Designing an antibody against Arabidopsis PAP11

Our target is probable plastid-lipid-associated protein 11, chloroplastic (PAP11), from Arabidopsis thaliana.

Here is its sequence: CSIFANPAQRAKRKLLELISEEDRGLRTQKDPKKRDEIVNAIESMTVIGRSSITTDDSLSATWRLLWTTEKEQLFIIEKAGLFGTTAGDVLQVIDVNKRILNNVITFPPDGVFFVRSDIDIASPQRVNFRFNSAVLRGKNWELPLPPFGKGWFENVYMDGEIRVAKDIRGDYLIVDRAPYNWTESFV

Here is our starting antibody Fv, with each chain numbered sequentially: VH: QVQLQESGPGLVKPSQTLSLTCTVSGYTFTSYYIHWVRQAPGQGLEWMGSINPSGGSTSYNQKFKDRLTISKDTSKNQVVLTMTNMDPVDTATYYCARDSGYWLFYYGMDVWGHGTLVTVSS VL: DIVMTQTPLSLPVTPGEPASISCRASQSVSSYLAWYQQKPGQAPRLLIYDASNRATGIPPRFSGSGYGTDFTLTINNIESEDAAYYFCQQYDNWPYTFGEGTKVEIK

Structure prediction before any mutation:
Amino acid sequence: CSIFANPAQRAKRKLLELISEEDRGLRTQKDPKKRDEIVNAIESMTVIGRSSITTDDSLSATWRLLWTTEKEQLFIIEKAGLFGTTAGDVLQVIDVNKRILNNVITFPPDGVFFVRSDIDIASPQRVNFRFNSAVLRGKNWELPLPPFGKGWFENVYMDGEIRVAKDIRGDYLIVDRAPYNWTESFV
Amino acid sequence: QVQLQESGPGLVKPSQTLSLTCTVSGYTFTSYYIHWVRQAPGQGLEWMGSINPSGGSTSYNQKFKDRLTISKDTSKNQVVLTMTNMDPVDTATYYCARDSGYWLFYYGMDVWGHGTLVTVSS
Amino acid sequence: DIVMTQTPLSLPVTPGEPASISCRASQSVSSYLAWYQQKPGQAPRLLIYDASNRATGIPPRFSGSGYGTDFTLTINNIESEDAAYYFCQQYDNWPYTFGEGTKVEIK
Repeated sequence: CSIFANPAQRAKRKLLELISEEDRGLRTQKDPKKRDEIVNAIESMTVIGRSSITTDDSLSATWRLLWTTEKEQLFIIEKAGLFGTTAGDVLQVIDVNKRILNNVITFPPDGVFFVRSDIDIASPQRVNFRFNSAVLRGKNWELPLPPFGKGWFENVYMDGEIRVAKDIRGDYLIVDRAPYNWTESFV
Repeated sequence: QVQLQESGPGLVKPSQTLSLTCTVSGYTFTSYYIHWVRQAPGQGLEWMGSINPSGGSTSYNQKFKDRLTISKDTSKNQVVLTMTNMDPVDTATYYCARDSGYWLFYYGMDVWGHGTLVTVSS
Repeated sequence: DIVMTQTPLSLPVTPGEPASISCRASQSVSSYLAWYQQKPGQAPRLLIYDASNRATGIPPRFSGSGYGTDFTLTINNIESEDAAYYFCQQYDNWPYTFGEGTKVEIK
């Protein structure tokens, strides 16, 4: 990094350093001081991202979890060991043109938990979603689970590498663009 | 059975700090967000803020942010509201309420405490 | 802040007949709207979430409708125990805000 890196790049680097050893948020759950530092860094990213359009075609990607405060995802990640496995990549797979969003928790080598949702673009930074179905899948079996509910999230910052979002409950999500594409049939 | 119970002083003098406790039972404390809502006598409801007891993250109505703190004590199944510099206009019944949310969405506040009246006067 | 305006503020009703309460938001809240019932001396009770979905244990005589800025709570076949205050609440944007309330009275 050059000594002339702009304020946006410095703010982004600080955020990424703050979250880098937080075990996707599991450690942060027990450390309010660290959480406050990360939230302050997110507010800086929000200011930088103000007025940008974060819901165009570039939102379509396989997004990989770096950090979250969302308790349901963190519970599943934390408790995977009770089921004889560990959580792999945690993904948010978005296709704006097809109006879909899939939340995916992988459990290598063959397990997956995923939630299928419909989405619609509500504003330049806000996405509405509606859960359609949920599935827990192993090597030779699949267990459908009842879906229900809807909400929204706002992408307060997005660039070619990362996305920072805040949702209807006030939870945060930081993701990067995975170097692969995930599809339902892939697993 | 799921229960929320507010406790704290019924009378506070102007400029003093209010501390109210919401004690929950009948469910896993860390599974549901807790909200604080107040209601001045003869008036409507006002949302003050919320806490995710799993990690302690909070959201505040900006009206109160400079003097309101919501915190938790997991070992006691308690959420604590602290509000500094009380004024007679803060006289109200204070409720804690459980958020029935699931998987990133809000389904309203499905269980409420009984409420505790706090009067602010000299 | 999103202002929620309820009409009427007072609604006398006859048991066995329908009643309707209107809630208008100062800007679109999509379907992010809840309805609560509050009897004197009691805490609010959740009736409806997501504009039209009944909460667990709520009788089918309560229904909600609307989208955007205009919402309606309908109580079919009013019973005497339905006398209470009714509040709408938006959760589209922070802070969450409530309507002023509608007092439903048996006449």

Every structure and every effect on binding that follows is computed, not measured.

We begin with two replacements in the heavy chain's CDR3 loop, Y to H at position 102 and W to Y at position 103. Neither original residue has contacts we can trust, because the starting antibody has no reliable placement on PAP11. The interface likely scores just as poorly as before. The placement stays uncertain, and the start remains our baseline.

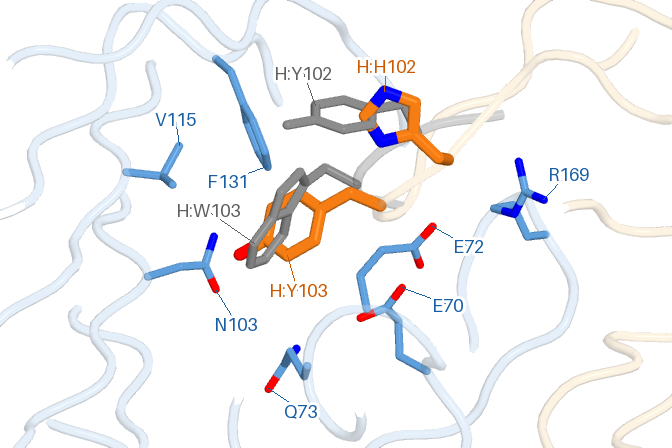
Heavy Y to H at 102 and W to Y at 103, with old side chains gray, new ones orange, and target residues including E72, F131 and R169 blue. Only one of the repeated predictions is pictured each time, with dashes for its possible hydrogen bonds; the description keeps to bonds found in a majority of the models.

Next comes heavy W to R at position 103, a positive charge in place of a large ring. Predicted binding stays equally poor, with no dependable contacts.

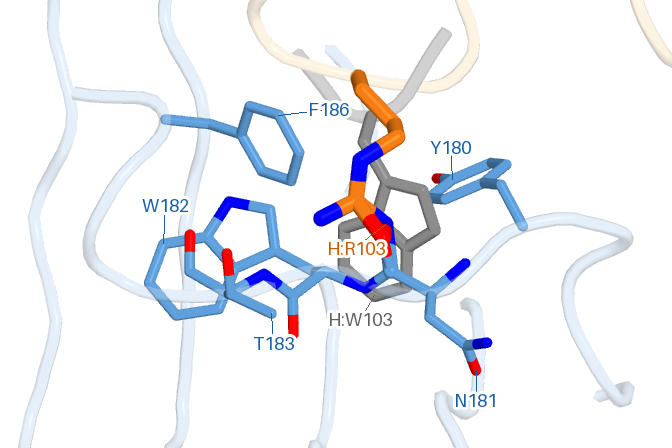
Heavy W to R at 103 near target Y180, W182 and F186, with the old binder overlaid on the new pose.

Now take heavy W to Y at position 103 alone. Our model estimates that binding does not change. The smaller ring leaves the antibody just as unsettled.

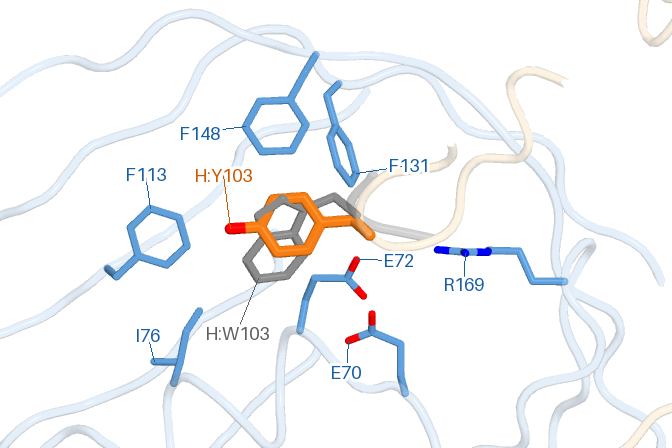
Heavy W to Y at 103 near target E72, I76 and F113.

We pair heavy S to Y at position 57, in CDR2, with heavy W to D at position 103. The interface is likely as poor as the baseline's, and again no trustworthy complex emerges.

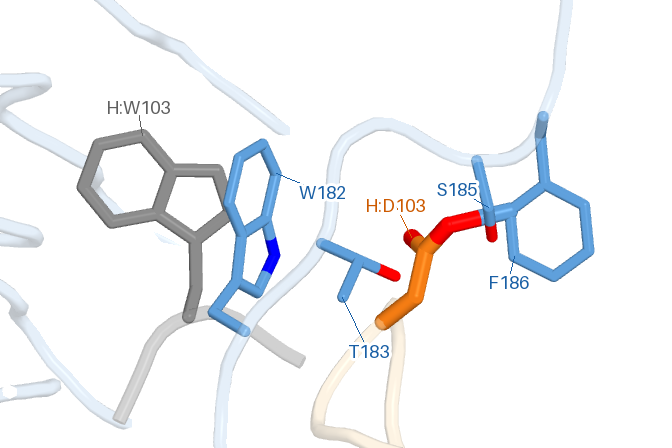
Heavy W to D at 103 near target W182 and F186, with the old binder overlaid on the new pose.

Now we make heavy Y to D at position 102 and light S to D at position 30, in CDR1. Predicted binding improves greatly, and this becomes the baseline. Light D30 forms a salt bridge with target K150, while heavy D102 only grazes target E72 and R169. The charge pair may help settle the antibody, though we cannot separate the two replacements.

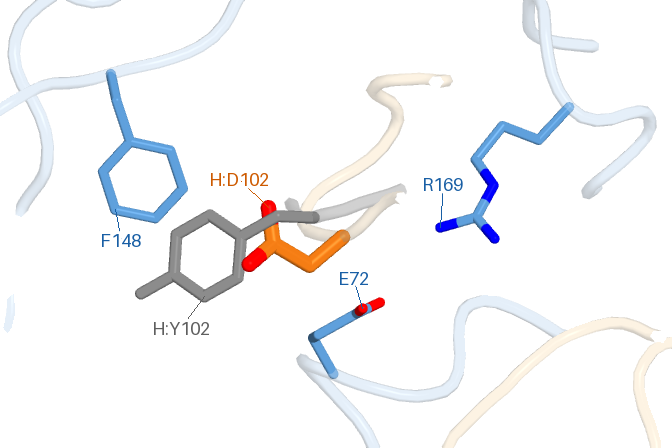
Heavy Y to D at 102 near target E72, F148 and R169.

We undo both, with heavy D to Y at position 102 and light D to S at position 30, and add heavy W to K at position 103. That tryptophan lies against target E72, I76, F113 and F131, and its backbone hydrogen-bonds to E72. Our model estimates much weaker binding. The placement becomes unreliable, plausibly because both the salt bridge and the large ring are gone.

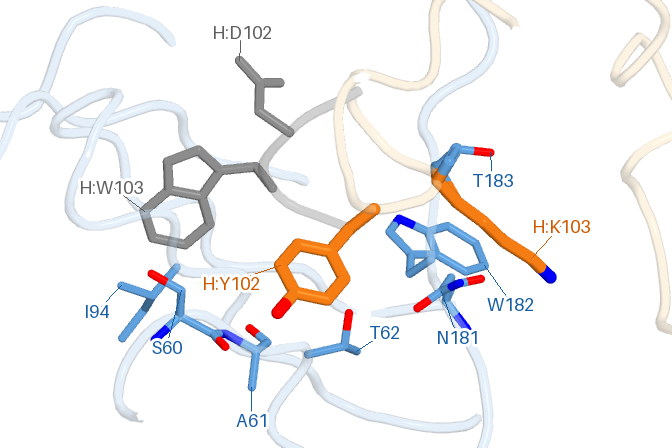
Heavy W to K at 103 and D to Y at 102 near target T62, I94 and W182, with the old binder overlaid on the new pose.

The next design has heavy D to Y at position 102, heavy W to D at position 103, and light S to D at position 31, where serine hydrogen-bonds to target K150. Its interface likely scores worse than the baseline's. No clear placement survives even with light D30 kept, perhaps because aspartate suits the tryptophan's greasy patch poorly.

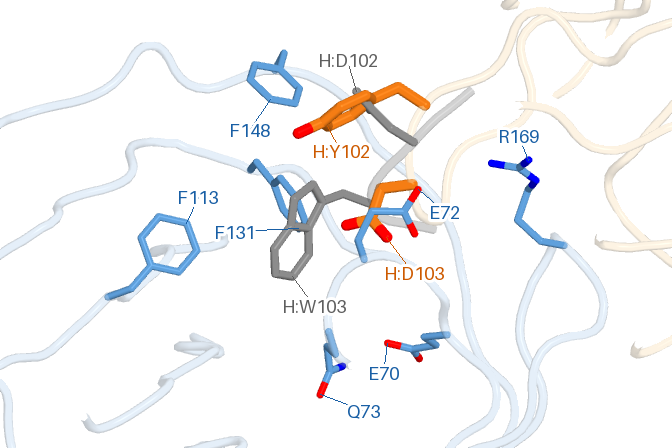
Heavy W to D at 103 and D to Y at 102 near target E72, F113 and F131.

We again make heavy D to Y at position 102 and light D to S at position 30, now with heavy W to N at position 103. Predicted binding worsens sharply. With neutral asparagine, as with lysine, the complex is left undefined.

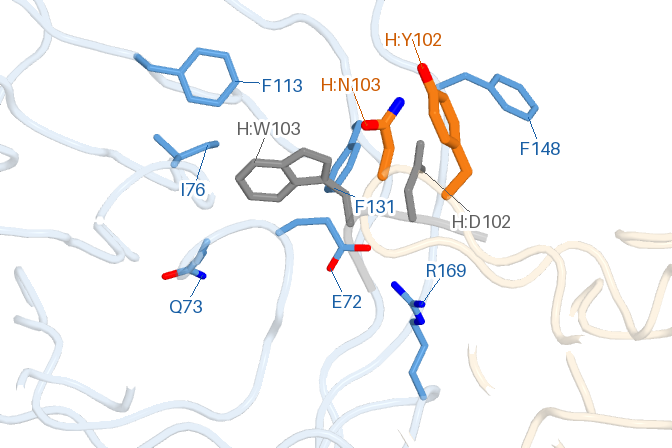
Heavy W to N at 103 and D to Y at 102 near target I76, F113 and F148.

Take those same two reversions, at heavy 102 and light 30, with heavy S to Y at position 57, where serine rests against target T69. Our model estimates stronger binding, so we have a new baseline. Heavy Y57 spreads across target R35, V39, W67 and T69, heavy Y102 meets target E72 and F148, and light S30 has no lasting contact.

This design differs from the start only at heavy 57, so that tyrosine earns the credit, probably by covering surface that serine cannot reach. It did not rescue the earlier design with heavy D103, which suggests that heavy W103 matters too.

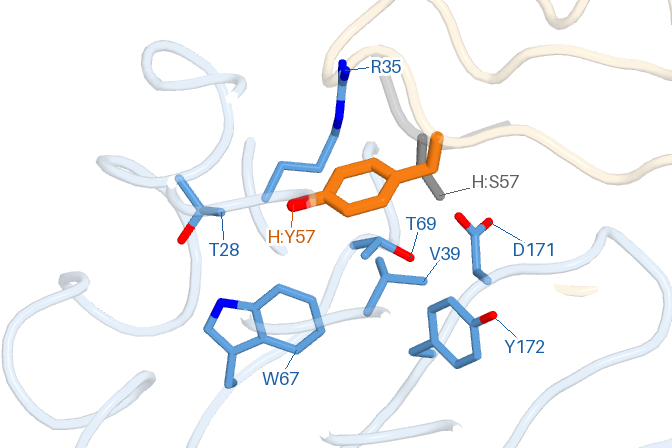
Heavy S to Y at 57 near target R35, V39, W67 and T69.

Now we combine heavy Y to H at position 32, heavy W to Y at position 103, and light S to D at position 31. In that order, the old residues brush target K71, nestle among target E70, E72, Q73, I76, F113 and F148, and hydrogen-bond to target K150. The interface likely scores about the same, and we keep the baseline. Heavy H32 still only brushes K71. Heavy Y103 covers less of the patch, while light D31 forms salt bridges with target R130 and K150, so gains and losses may cancel.

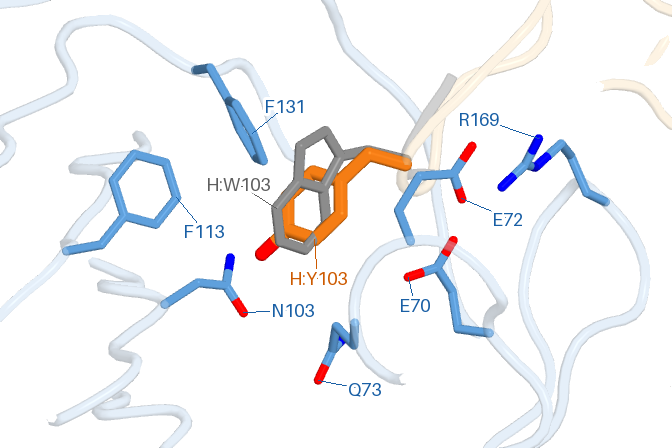
Heavy W to Y at 103 near target E72, Q73 and F131.

Next are heavy S to M at position 50, heavy S to N at position 59, and light Y to W at position 32. The serines hardly engage PAP11, but the tyrosine hydrogen-bonds to target N128 and the G151 backbone and leans on W152 and I168. Predicted binding falls steeply. All three side chains grow, so crowding is possible, but we have no credible complex to show a cause.

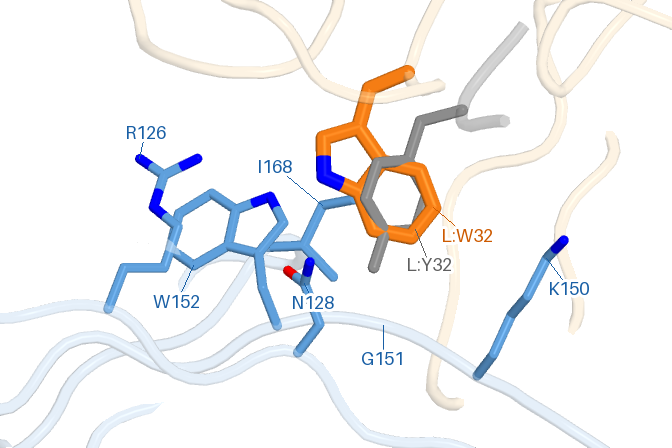
Light Y to W at 32 near target N128, G151, W152 and I168.

We try heavy S to D at position 31, whose backbone bonds to target K71, with heavy W to Y at position 103 in the greasy patch. Our model estimates greatly diminished binding. The placement turns uncertain, so contacts cannot tell us why.

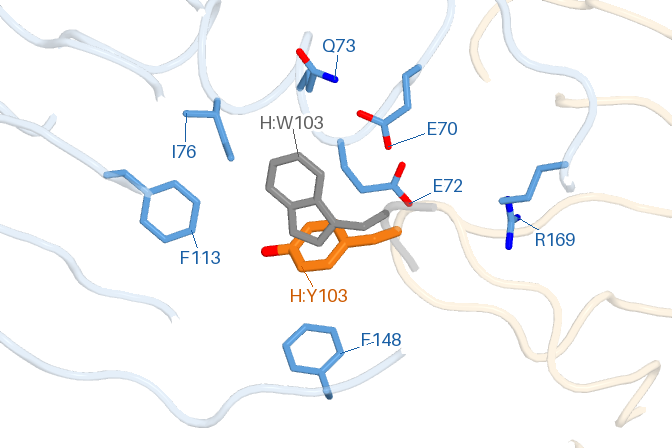
Heavy W to Y at 103 near target I76, F113 and F148.

Now consider heavy L to F at position 104, where leucine touches target F129 and D167, with light S to D at the unengaged position 30. The interface likely scores far below the baseline's. Heavy F104 reaches target E70, N103, F129 and F131, and light D30 hydrogen-bonds to target N128. However, heavy Y57 leaves target V39 and W67, and heavy G55 loses its bond to target R35. That disturbance of CDR2 may outweigh the local gains.

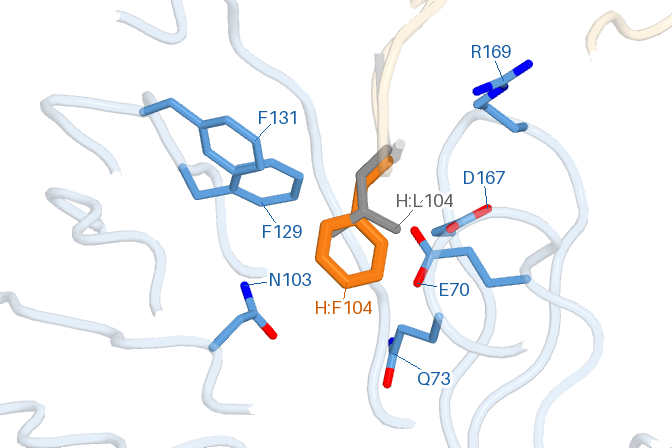
Heavy L to F at 104 near target E70, F129 and F131.

We repeat those two replacements, adding heavy W to Y at position 103 and light D to N at position 92, a CDR3 aspartate that forms a salt bridge with target R126. Predicted binding improves, and all four enter the baseline. Heavy F104 sits against target E70, F129 and F131, and heavy Y103 keeps the backbone bonds to target E72 and R169. Light D30 and N92 hydrogen-bond to target N128 and R126, respectively. This time heavy Y57 holds its contacts, which may let the new packing pay off.

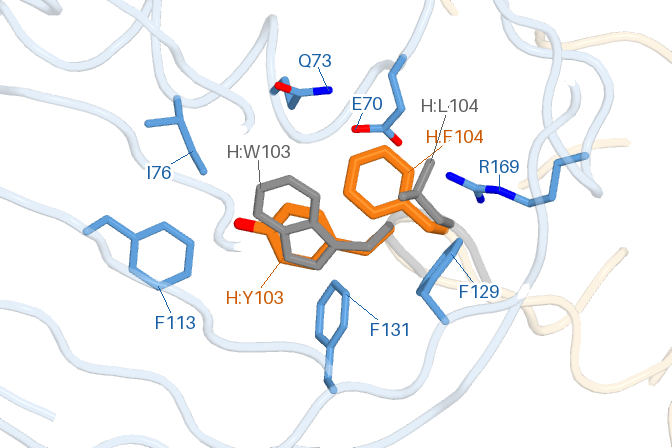
Heavy W to Y at 103 and L to F at 104 near target E70, F129, F131 and R169.

Suppose we reverse three of these: heavy F to L at position 104, light D to S at position 30, and light N to D at position 92. Our model estimates a large loss of binding. Light D92 regains its salt bridge, but heavy L104 misses target E70 and light S30 only skims target N128. The three removed residues appear valuable as a group.

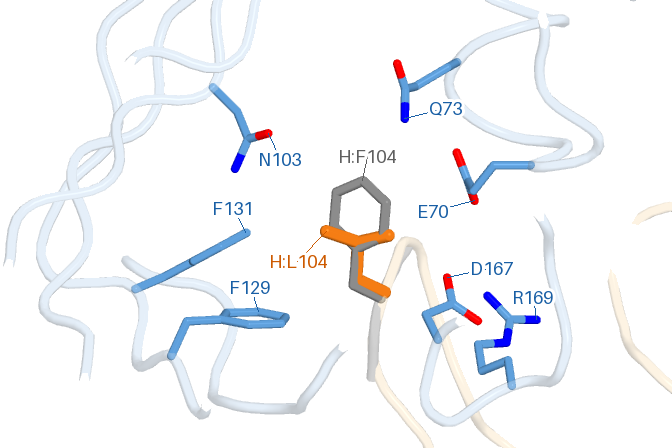
Heavy F to L at 104 near target E70, F129 and F131.

Next we make heavy Y to W at position 103, where tyrosine packs only against target E72, and light Y to W at position 32, where tyrosine bonds to target N128 and G151. The interface likely scores better, and we carry both forward. Heavy W103 extends to target Q73, I76, F113 and F131. Light W32 gives up its hydrogen bonds but stays against target K150, G151, W152 and I168. Fuller coverage of the greasy patch is a plausible reason, though neither replacement is isolated here.

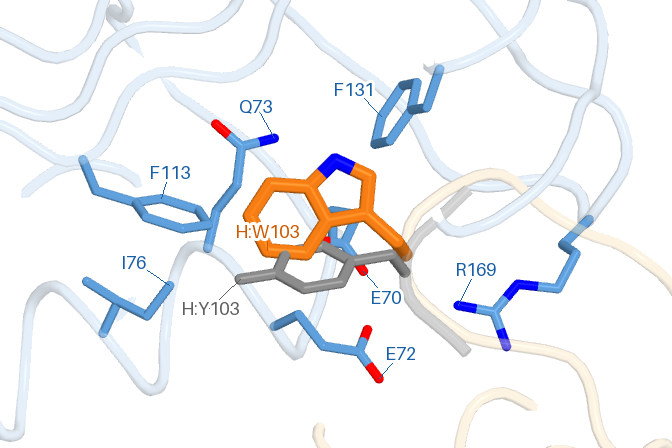
Heavy Y to W at 103 near target I76, F113 and F131.

Three heavy replacements follow: Y to N at position 102, W to Y at position 103, and F to M at position 105. The tyrosine touches target F148, the tryptophan fills its patch, and the phenylalanine spans target F129, F131 and F148 through K150. Predicted binding slips slightly. Heavy N102 meets target E72. Heavy Y103 gains hydrogen bonds to target Q73 and N103 but leaves I76 and F113, and heavy M105 loses target F129. The new polar contacts seem not quite to repay the lost packing.

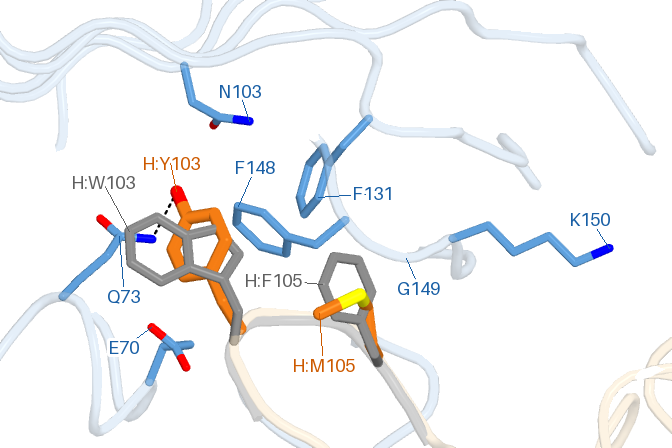
Heavy W to Y at 103 and F to M at 105 near target Q73, F131 and F148.

Now we make just heavy F to Y at position 104, where the ring lies against target E70, F129 and F131. Our model estimates a slight boost in binding, and this becomes the baseline. The ring keeps those neighbors and adds a hydrogen bond to target Q73, while heavy D99 gains a salt bridge with target R169. The hydroxyl probably suits the patch's polar rim.

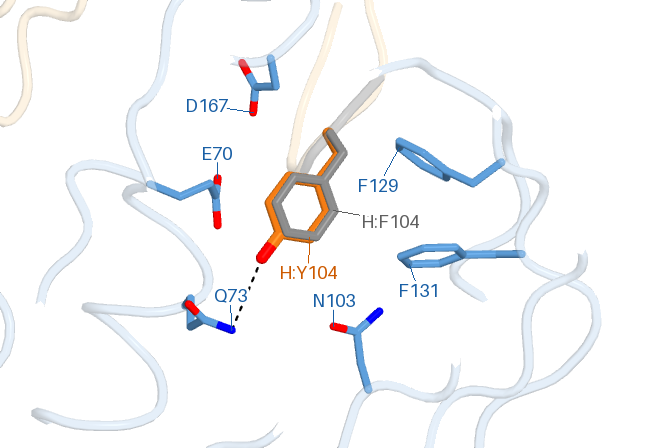
Heavy F to Y at 104 near target Q73, F129 and F131.

We turn to light W to L at position 94, where tryptophan presses against target W152, R169 and G170. The interface likely scores worse than the baseline's. Leucine only grazes target K166, and the bond from heavy Y104 to target Q73 is among several lost. The smaller side chain apparently cannot span this surface.

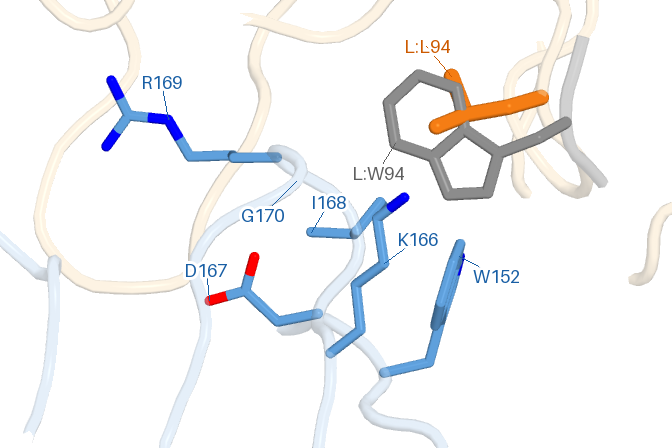
Light W to L at 94 near target W152, K166, R169 and G170.

Our best design, then, carries heavy Y57 and Y104 with light D30, W32 and N92. It has a confidently modelled interface and is predicted to bind far better than the start.

Here is its sequence: VH: QVQLQESGPGLVKPSQTLSLTCTVSGYTFTSYYIHWVRQAPGQGLEWMGSINPSGGYTSYNQKFKDRLTISKDTSKNQVVLTMTNMDPVDTATYYCARDSGYWYFYYGMDVWGHGTLVTVSS VL: DIVMTQTPLSLPVTPGEPASISCRASQSVDSWLAWYQQKPGQAPRLLIYDASNRATGIPPRFSGSGYGTDFTLTINNIESEDAAYYFCQQYNNWPYTFGEGTKVEIK

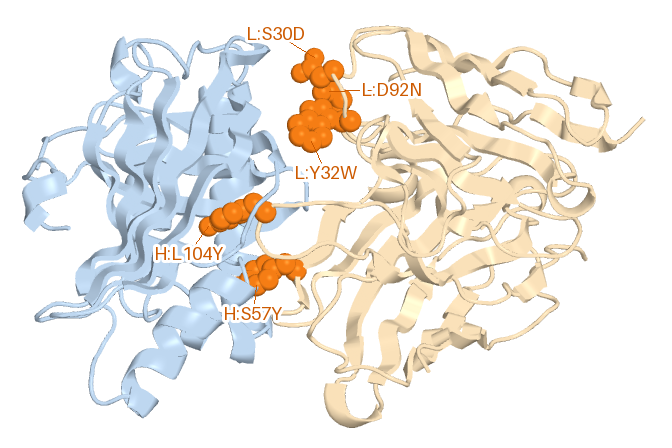
The whole final complex, with the target pale blue, the binder pale orange, and side chains that differ from the start as orange spheres.

So what does PAP11 want? The predictions favor a broad aromatic surface. On the heavy chain, that means tyrosine at 57 against target V39 and W67, tryptophan at 103 against target I76 and F113, and tyrosine at 104 with phenylalanine at 105 over target F129 and F131. On the light chain, it means large rings at 32 and 94 around target W152. Light D30 and N92 supply hydrogen bonds to target N128 and R126, though we only see them help alongside other replacements.

The predictions argue against charged or small polar residues at heavy 103, against shrinking light W94, and against combinations that gain local contacts while pulling heavy Y57 off its patch.